# Fitting a minibinder to a helical face of VanW

An exposed helix rich in leucine, valine and tyrosine, with basic and polar residues around it, poses a double problem: a binder must cover greasy surface while accommodating groups that prefer water. The site here belongs to VanW, a bacterial vancomycin B-type resistance protein.

Target sequence: MSEINNLKPIKRSKCRLLVGKVYYTLSRYLLWHSGKFKFAQKKSQQSLKFECYSHMTPLFRELKEVDMQYQYNKIINLKIAVKRIDGIIIKPGETFSYWKLIGKPTSKKGYVNGMVLYCGTYTMGIGGGLCQLSNLIYWMTLHTPLTVVERYRHSFDVFPDSKRTQPFGSGATCVYPYRDLMIRNDTAEDFQLRVNVGHSFLKGTWLSNNKPIYTYEIFEKKHQFKSEFWGGFSRHNELYRRRYTITGEIIDEEYITENHALMMYSPFLETGSDVGKSS

Starting binder, a four-helix design of 93 residues: DDDDDDDFMDSVRKIAKLFKNKKERRIFKKFAKKLMKAADDDDDDDDLKKIKKLLEKFIEVLKKIFKYSGNKKARRFLKKLLDALEEFLGALD

In silico complex, binder last:
């Protein structure tokens, strides 16, 4: 089974995919060159003075049967991509574009095959694994006064929660060039993103030129597993953000987004009698 | 939707203004509109042959505009688009 079955002939499916890719690629390139947005493009190796939020995620997953070559290749890809982003300054009114800064992952640039999720399974693709970077940037941005203006949720939940420290749906999927992560600076302050690939962790930090006056907590509501008629499961939640003063007083609470994904694993690891139970 | 179509064509018009020749601007806008309509139209068996022909013609037009464009921003846009389109067509084989 090398291809995903459609109800329609492969030729028509390829035609529709081609037309869509062409249209959305043209549309994205038009957006980048039209002057509609002021895109951030200046980098500095000198860090801005004040840390707003930092986070790190492990480079190696504890997955039984995942080939370590996938994880080594991901690190190669991340190192190339990080060089394009690290130090970027987002001035007031500017918009960060993940793909406009990184560019197309190609073999000529040194990118290698890494794991890419496709229709609930994984395959290999040049630049595979870069979503770890977009996931990190999105999660960190939710803890800042910056505005996420484009983000795509993952449609499939592939890895179990065994060591998850963030809510379901706290990441961002990216597909060059038209599924992007875009972040606008609607504040009066400069913000800077620093990222690096360490020995064991991908680390990121948002910095600003003035001292932060708020902190943020991201939490989920309405988390549930749903049994589907075909025998699998889906997962849903809503993400909210609580804003605090630096002394810990709650200022407000706002809805961020909702997430829905098809699960590629059982949500239960017990006797089996609990399969399909919703919380 | 009509609003998305208007935003797309507005961007097309902005980029076309960077092209030197009025005829080239008109041709680029015409093909971009045809592509937009093809993306919305989910027609049957003629779509593959018709779409490939449209894209090949579009590439031909873009190469001509690229060859005679002196505007640096337009050339960067056209080069990136041409590379993508040629890759997409090659993947159909």
């Amino acid at each position: 089974m090398s291809e995903i079955n459609n109800l329609k002939p492969i030729k028509r499916s390829k035609c529709r995919l081609l037309v869509g890719k062409v249209y959305y690629t043209l549309s994205r390139y038009l957006l980048w060159h039209s002057g509609k947005f002021k895109f951030a493009q200046k980098k500095s190796q000198q860090s801005l003075k004040f840390e707003c939020y930092s986070h790190m995620t492990p480079l190696f997953r504890e997955l039984k049967e995942v080939d370590m070559q996938y994880q080594y290749n991901k690190i190669i890809n991340l190192k190339i991509a990080v060089k394009r982003i690290d130090g970027i300054i987002i001035k007031p009114g500017e918009t960060f574009s993940y793909w406009k800064l990184i560019g197309k992952p190609t073999s000529k640039k040194g990118y290698v095959n890494g794991m890419v999720l496709y229709c609930g399974t994984y395959t290999m693709g040049i630049g595979g694994g870069l979503c770890q970077l977009s996931n990190l940037i999105y999660w960190m941005t939710l803890h800042t006064p910056l505005t996420v203006v484009e983000r795509y949720r993952h449609s499939f939940d592939v890895f179990p929660d065994s060591k998850r420290t963030q809510p379901f749906g706290s990441g961002a999927t990216c597909v060059y060039p038209y599924r992007d992560l875009m972040i606008r600076n609607d504040t009066a302050e400069d913000f800077q993103l620093r990222v690096n690939v360490g020995h064991s962790f991908l680390k990121g930090t948002w910095l600003s030129n003035n001292k932060p006056i708020y902190t943020y907590e991201i939490f989920e509501k309405k988390h549930q597993f749903k049994s589907e008629f075909w025998g699998g499961f889906s997962r849903h939640n809503e993400l909210y953000r609580r804003r605090y003063t630096i002394t810990g007083e709650i200022i407000d609470e706002e809805y961020i987004t909702e997430n829905h994904a098809l699960m590629m694993y059982s949500p239960f690891l017990e006797t089996g009698s609990d399969v399909g139970k919703s919380s | 939707d009509d609003d998305d179509d208007d935003d797309f064509m507005d961007s097309v018009r902005k980029i076309a203004k960077l092209f030197k020749n009025k005829k080239e601007r008109r041709i680029f806008k015409k093909f971009a509109k045809k592509l937009m309509k093809a993306a919305d139209d989910d027609d049957d068996d003629d779509d593959l042959k018709k779409i490939k022909k449209l894209l090949e013609k579009f590439i031909e037009v873009l190469k001509k505009i690229f060859k005679y464009s002196g505007n640096k921003k337009a050339r960067r846009f056209l080069k990136k688009l041409l590379d993508a389109l040629e890759e997409f067509l090659g993947a159909l084989d």

Every structure and outcome described here was computed, and none was measured. A script chose the substitutions, and each variant was compared with the baseline, the best design up to that point.

## 1. D46P+R76E

D46P+R76E came out far behind in the prediction. Neither the binder's loop residue D46 nor R76 in helix 4 had a steady partner on the target, yet the variant could not be placed reliably. The contacts did not explain this, and the starting design remained the baseline.

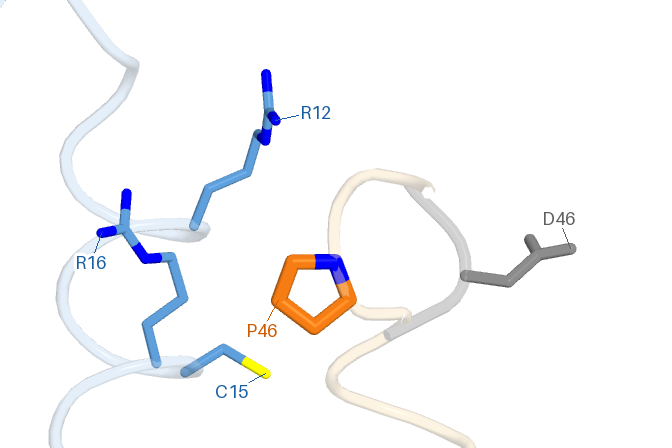
D46P overlaid on the earlier pose near target R12, C15 and R16, with the old side chain gray, the new one orange and target residues blue. These views use one predicted model apiece and draw its polar contacts as dashes; the text follows the consensus of the predictions, so the two can differ.

## 2. D42N+K80P

With D42N+K80P, the prediction fell far behind the baseline. The binder's loop residue D42 had grazed target R16, and K80 in helix 4 had rested against target Y29. No dependable binding geometry remained. Proline lacks the amide hydrogen that a helix needs, so distortion of helix 4 was a plausible cause, although D42N was not tested separately.

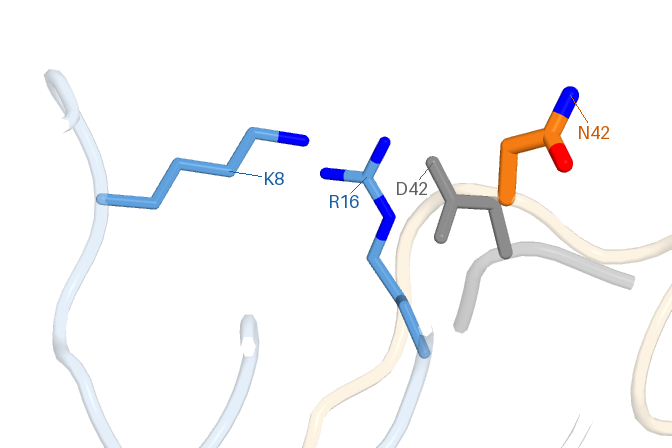
D42N overlaid on the earlier pose, with target K8 and R16.

## 3. L55D+F77I

The pair L55D+F77I finished far behind in the prediction. Binder L55 in helix 3 had covered target L18 and V22, while F77 in helix 4 had nestled among target L26, Y29, L30 and H33. The variant had no convincing placement. Burying a carboxylate is costly, and isoleucine cannot reproduce a broad aromatic ring, so either substitution could have been responsible.

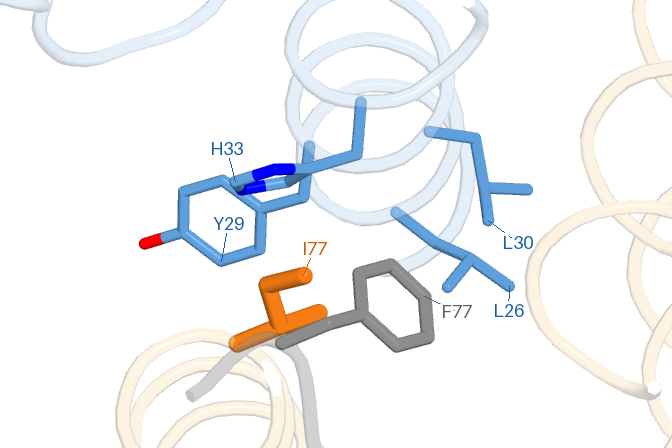
F77I with target L26, Y29, L30 and H33.

## 4. D10E+K14R

D10E+K14R came out ahead in the prediction and became the baseline. Both positions lay in binder helix 1. Position 10 had no steady target contact before or after, and R14 leaned on target S34 as the lysine had. Both charges were preserved. Glutamate generally suits helices better than aspartate, which may have helped, but the contacts revealed no cause and neither substitution could be credited alone.

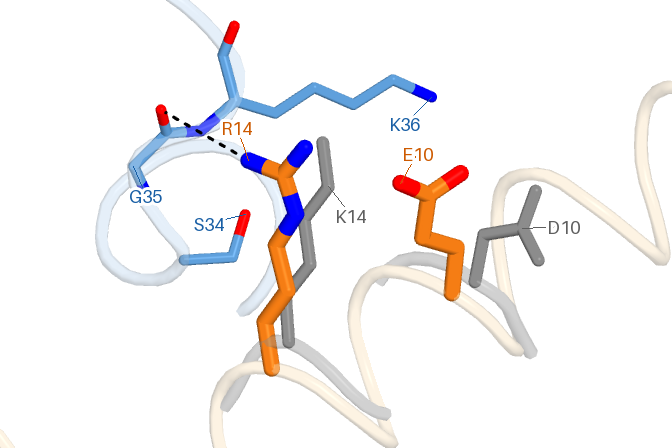
K14R and D10E with target S34, G35 and K36.

## 5. F28V+R76Y

For F28V+R76Y, the predicted result was far behind the baseline. Binder F28 in helix 2 had only brushed target L26, as binder R76 had brushed target H33, yet no trustworthy complex emerged. Such marginal contacts explained little. Shrinking F28 might have disturbed the binder's own core, though the tyrosine could also have contributed.

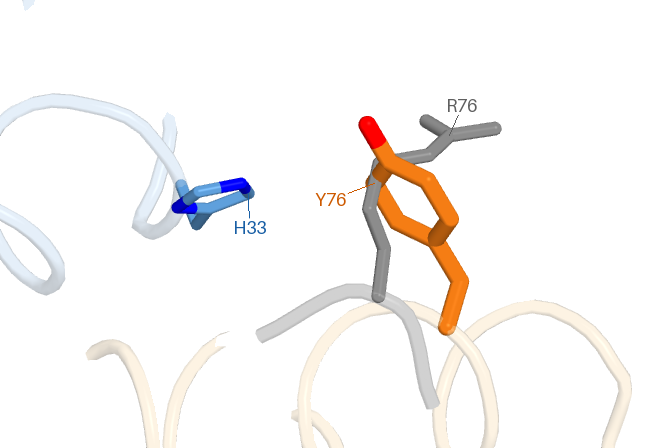
R76Y overlaid on the earlier pose, beside target H33.

## 6. D45E+F77A+K80L

D45E+F77A+K80L landed far behind in the prediction. The binder's loop residue D45 had skimmed target S13, C15 and R16. In helix 4, F77 had covered target L26, Y29, L30 and H33, with binder K80 also lying against Y29 and H33. The variant could not be positioned with confidence. Losing the ring was a reasonable suspect, consistent with variant 3, but F77 was not changed alone in either case.

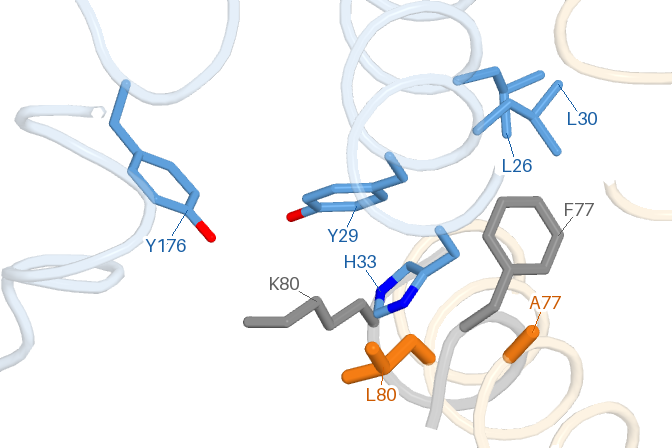
F77A and K80L with target L26, Y29, L30, H33 and Y176.

## 7. R14Q+D45E

R14Q+D45E left the design far behind in the prediction. Binder Q14 kept only a glancing contact with target S34, and E45 lost the aspartate's light contacts. The binder shifted: its L35 left target L26, its I51 left target C15, and its A38 lost a backbone hydrogen bond to target R16. The damage thus spread beyond the substituted positions, with no clear sign of which change started it.

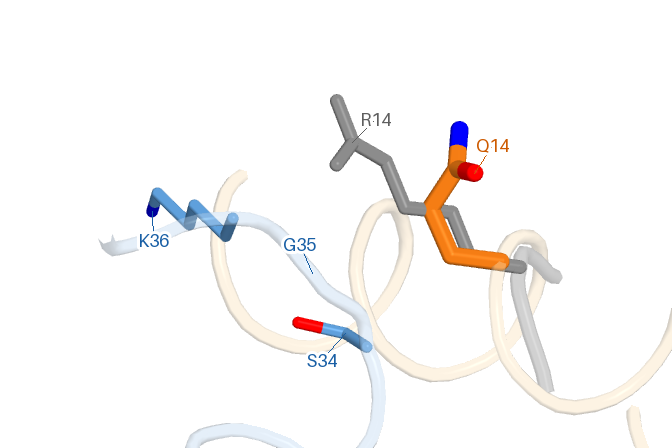
R14Q with target S34, G35 and K36.

## 8. F8N+F88A

The F8N+F88A variant came out far behind in the prediction. Binder F8 in helix 1 had spanned target Y23, L26, S27 and L30, and F88 in helix 4 had covered target K21, V22 and T25. With a small amide and a methyl group in their places, no reliable arrangement was found. The combined loss of nonpolar surface was the likely reason.

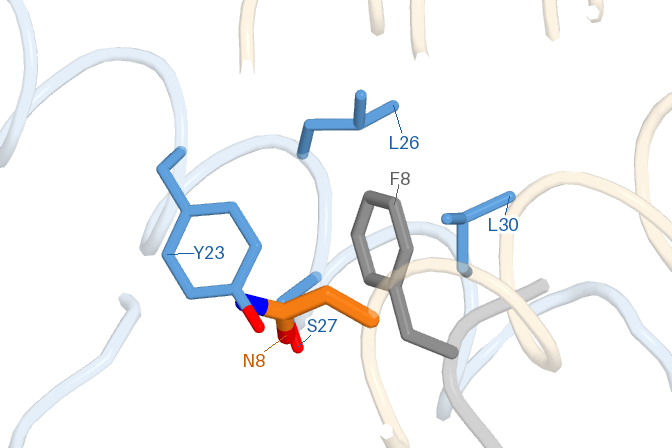
F8N overlaid on the earlier pose, with target Y23, L26, S27 and L30.

## 9. D40L+L48V+F88L

D40L+L48V+F88L fell behind in the prediction. Binder L40 in helix 2 just reached target Y23, where aspartate had made no steady contact. V48 in helix 3 kept target C15 but lost target K14, and binder L88 kept target K21 and V22 but lost T25. Elsewhere, binder F58 took over from F77 against target L26, and binder A39 lost its backbone hydrogen bond to target R16. The smaller side chains may have covered the helix less completely, though their effects were not separated.

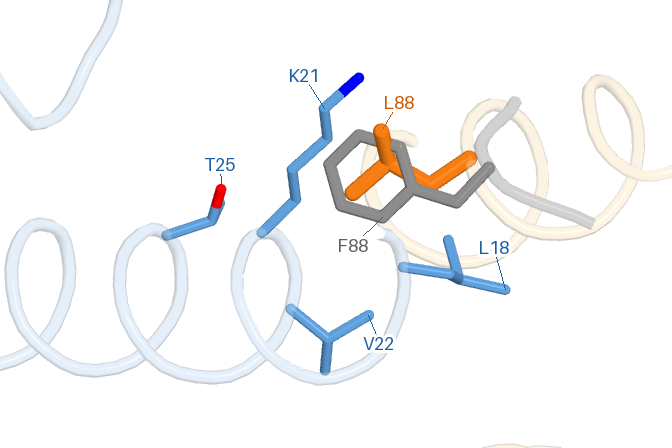
F88L with target L18, K21, V22 and T25.

## 10. A39G+D44L+L85A

With A39G+D44L+L85A, the design ended far behind in the prediction. Binder A39 in helix 2 had touched target Y23 and hydrogen-bonded through its backbone to target R16, while L85 in helix 4 had covered target V22. The binder now sat differently. Its G39 backbone bonded to target K109, its A85 grazed target L26, and its previously unengaged loop position 44 met target Y29 and W32. Trimming existing contacts while exposing a new leucine may have encouraged this rearrangement.

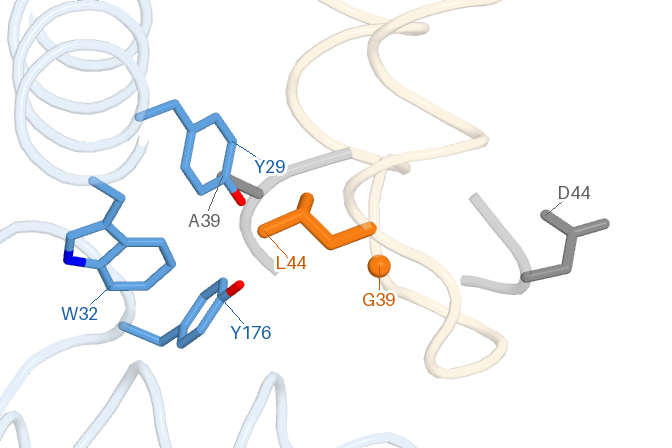
A39G and D44L, with the old binder overlaid on the new pose near target Y29, W32 and Y176.

## 11. L35Y+A39Y

L35Y+A39Y came out far behind in the prediction. In binder helix 2, Y35 retained packing with target V22 and L26 and exchanged its packing on target Y23 for a hydrogen bond to that residue's backbone. Binder Y39 spread over target V19, G20 and Y23 but lost the backbone bond to target R16. Meanwhile, binder L55 separated from target L18 and V22, suggesting that the two tyrosines together propped helix 3 away.

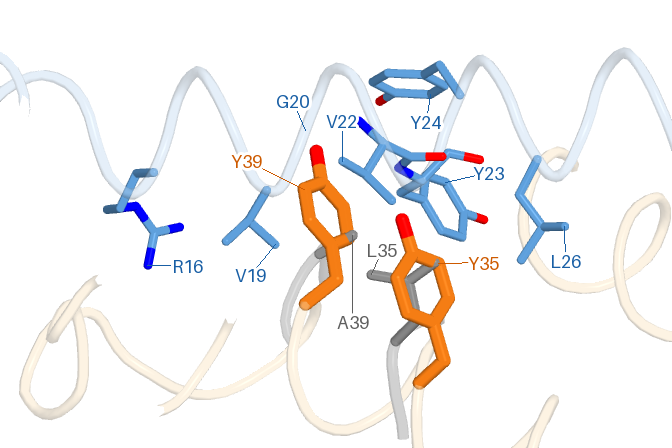
A39Y and L35Y with target R16, V19, G20, V22, Y23, Y24 and L26.

## 12. A39H+K73R+R76E

A39H+K73R+R76E moved ahead in the prediction, and all three joined D10E+K14R in the baseline. Binder H39 preserved alanine's backbone bond to target R16 and its contact with target Y23, while adding packing and a hydrogen bond to target Y24. In helix 4, R73 lay against target H33 and bonded to its backbone, as lysine had, and position 76 still only brushed it. Binder V12 gained target L30, and binder K80 traded target H33 for W32.

Histidine's compact, polar ring seemed well suited to the neighboring target tyrosines. It offered the most visible explanation, but no variant isolated it.

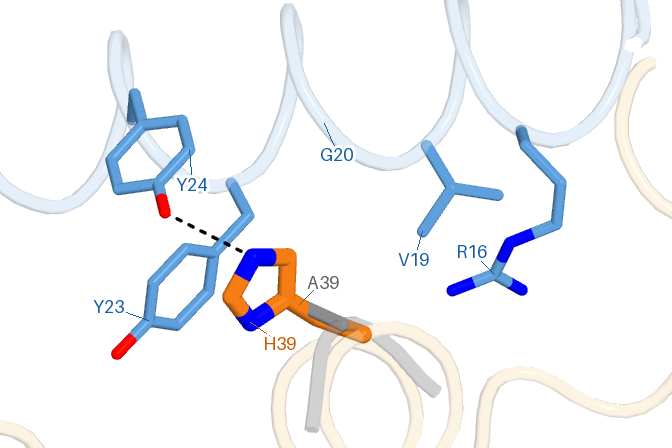
A39H with target R16, V19, G20, Y23 and Y24.

## 13. L35V+L48A

L35V+L48A came out about level in the prediction and was not kept. Binder V35 still reached target V22, Y23 and L26. Binder A48 only grazed target C15, whereas leucine had packed against target K14 and C15. Binder I51 lost target L18, while binder F58 gained target L26. Both substituted positions appeared to tolerate smaller nonpolar side chains, perhaps because nearby packing adjusted.

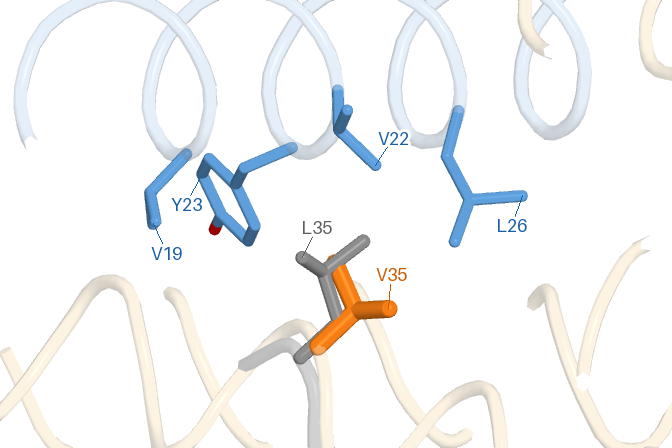
L35V with target V19, V22, Y23 and L26.

## 14. S11N+D44K

For S11N+D44K, the prediction was essentially unchanged, so the baseline stood. Binder N11 in helix 1 kept serine's contact with target L30 and added packing and a hydrogen bond to target S34. The binder's K44 lightly touched target R16, where aspartate had no steady partner. An exposed hydrogen bond competes with water and may have added little, or the approach of two positive charges may have offset a gain.

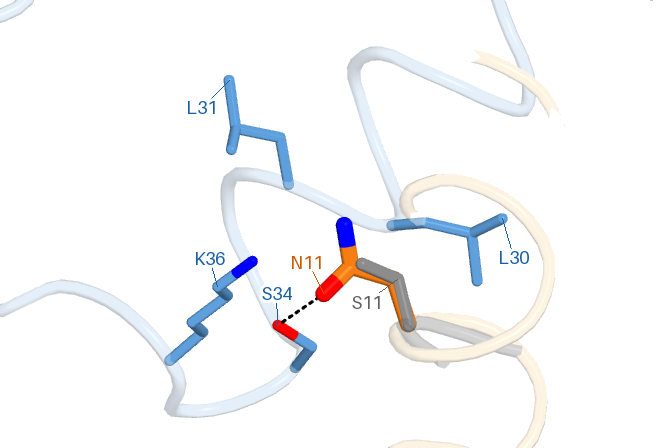
S11N with target L30, L31, S34 and K36.

## 15. D46P+L48A

D46P+L48A finished roughly even in the prediction and was not carried forward. Binder D46 had formed a salt bridge with target R16 in this baseline, and proline replaced it with packing against target C15 and R16. Binder A48 kept target C15 but lost target K14. A new hydrogen bond from binder D45 to target S13, and contact between binder F88 and target L18, may have compensated. Both substitutions from variant 1 had now been tolerated in other combinations, suggesting that their effects depended on context.

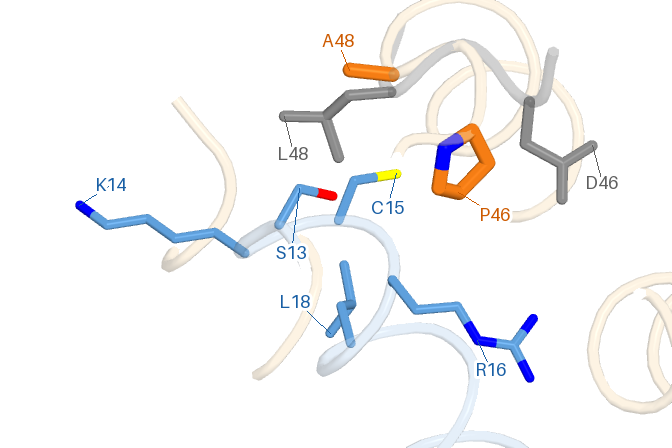
D46P and L48A with target S13, K14, C15, R16 and L18.

## The resulting design

The best design was variant 12, carrying D10E+K14R+A39H+K73R+R76E. It came out far ahead of the start in the prediction, with a confidently modelled interface.

Final sequence: DDDDDDDFMESVRRIAKLFKNKKERRIFKKFAKKLMKAHDDDDDDDDLKKIKKLLEKFIEVLKKIFKYSGNKRAREFLKKLLDALEEFLGALD

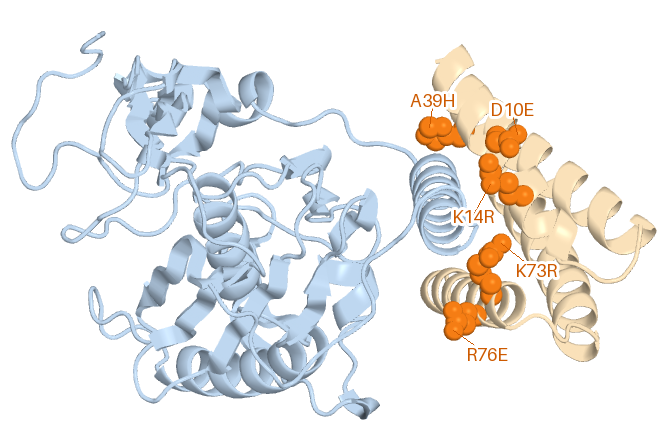
The whole final complex, with the target pale blue, the binder pale orange and side chains that differ from the start as orange spheres.

## What this target wants from a binder

The predictions favored broad nonpolar coverage of the target helix. Binder F8 and F77 supplied aromatic rings around target L26 and L30, and binder F88 supplied another over target K21, V22 and T25. Aliphatic side chains at binder positions 35, 51, 55, 81 and 85 filled out that surface, with valine tolerated at 35 and alanine at the more peripheral 48.

Around this core, the favored design placed polar partners. Its H39 hydrogen-bonded to target Y24, its R14 and R73 lay by target S34 and H33 respectively, and its acidic D7, D42, D46 and E87 met target lysines and arginines, although the D46 salt bridge appeared replaceable.

The predictions disfavored combinations that removed interface phenylalanines, put charge at binder position 55, introduced proline into helix 4 or placed tyrosines at both 35 and 39. Because substitutions always came in groups, these preferences remained inferences. New contacts were most promising when the existing hydrophobic packing survived alongside them.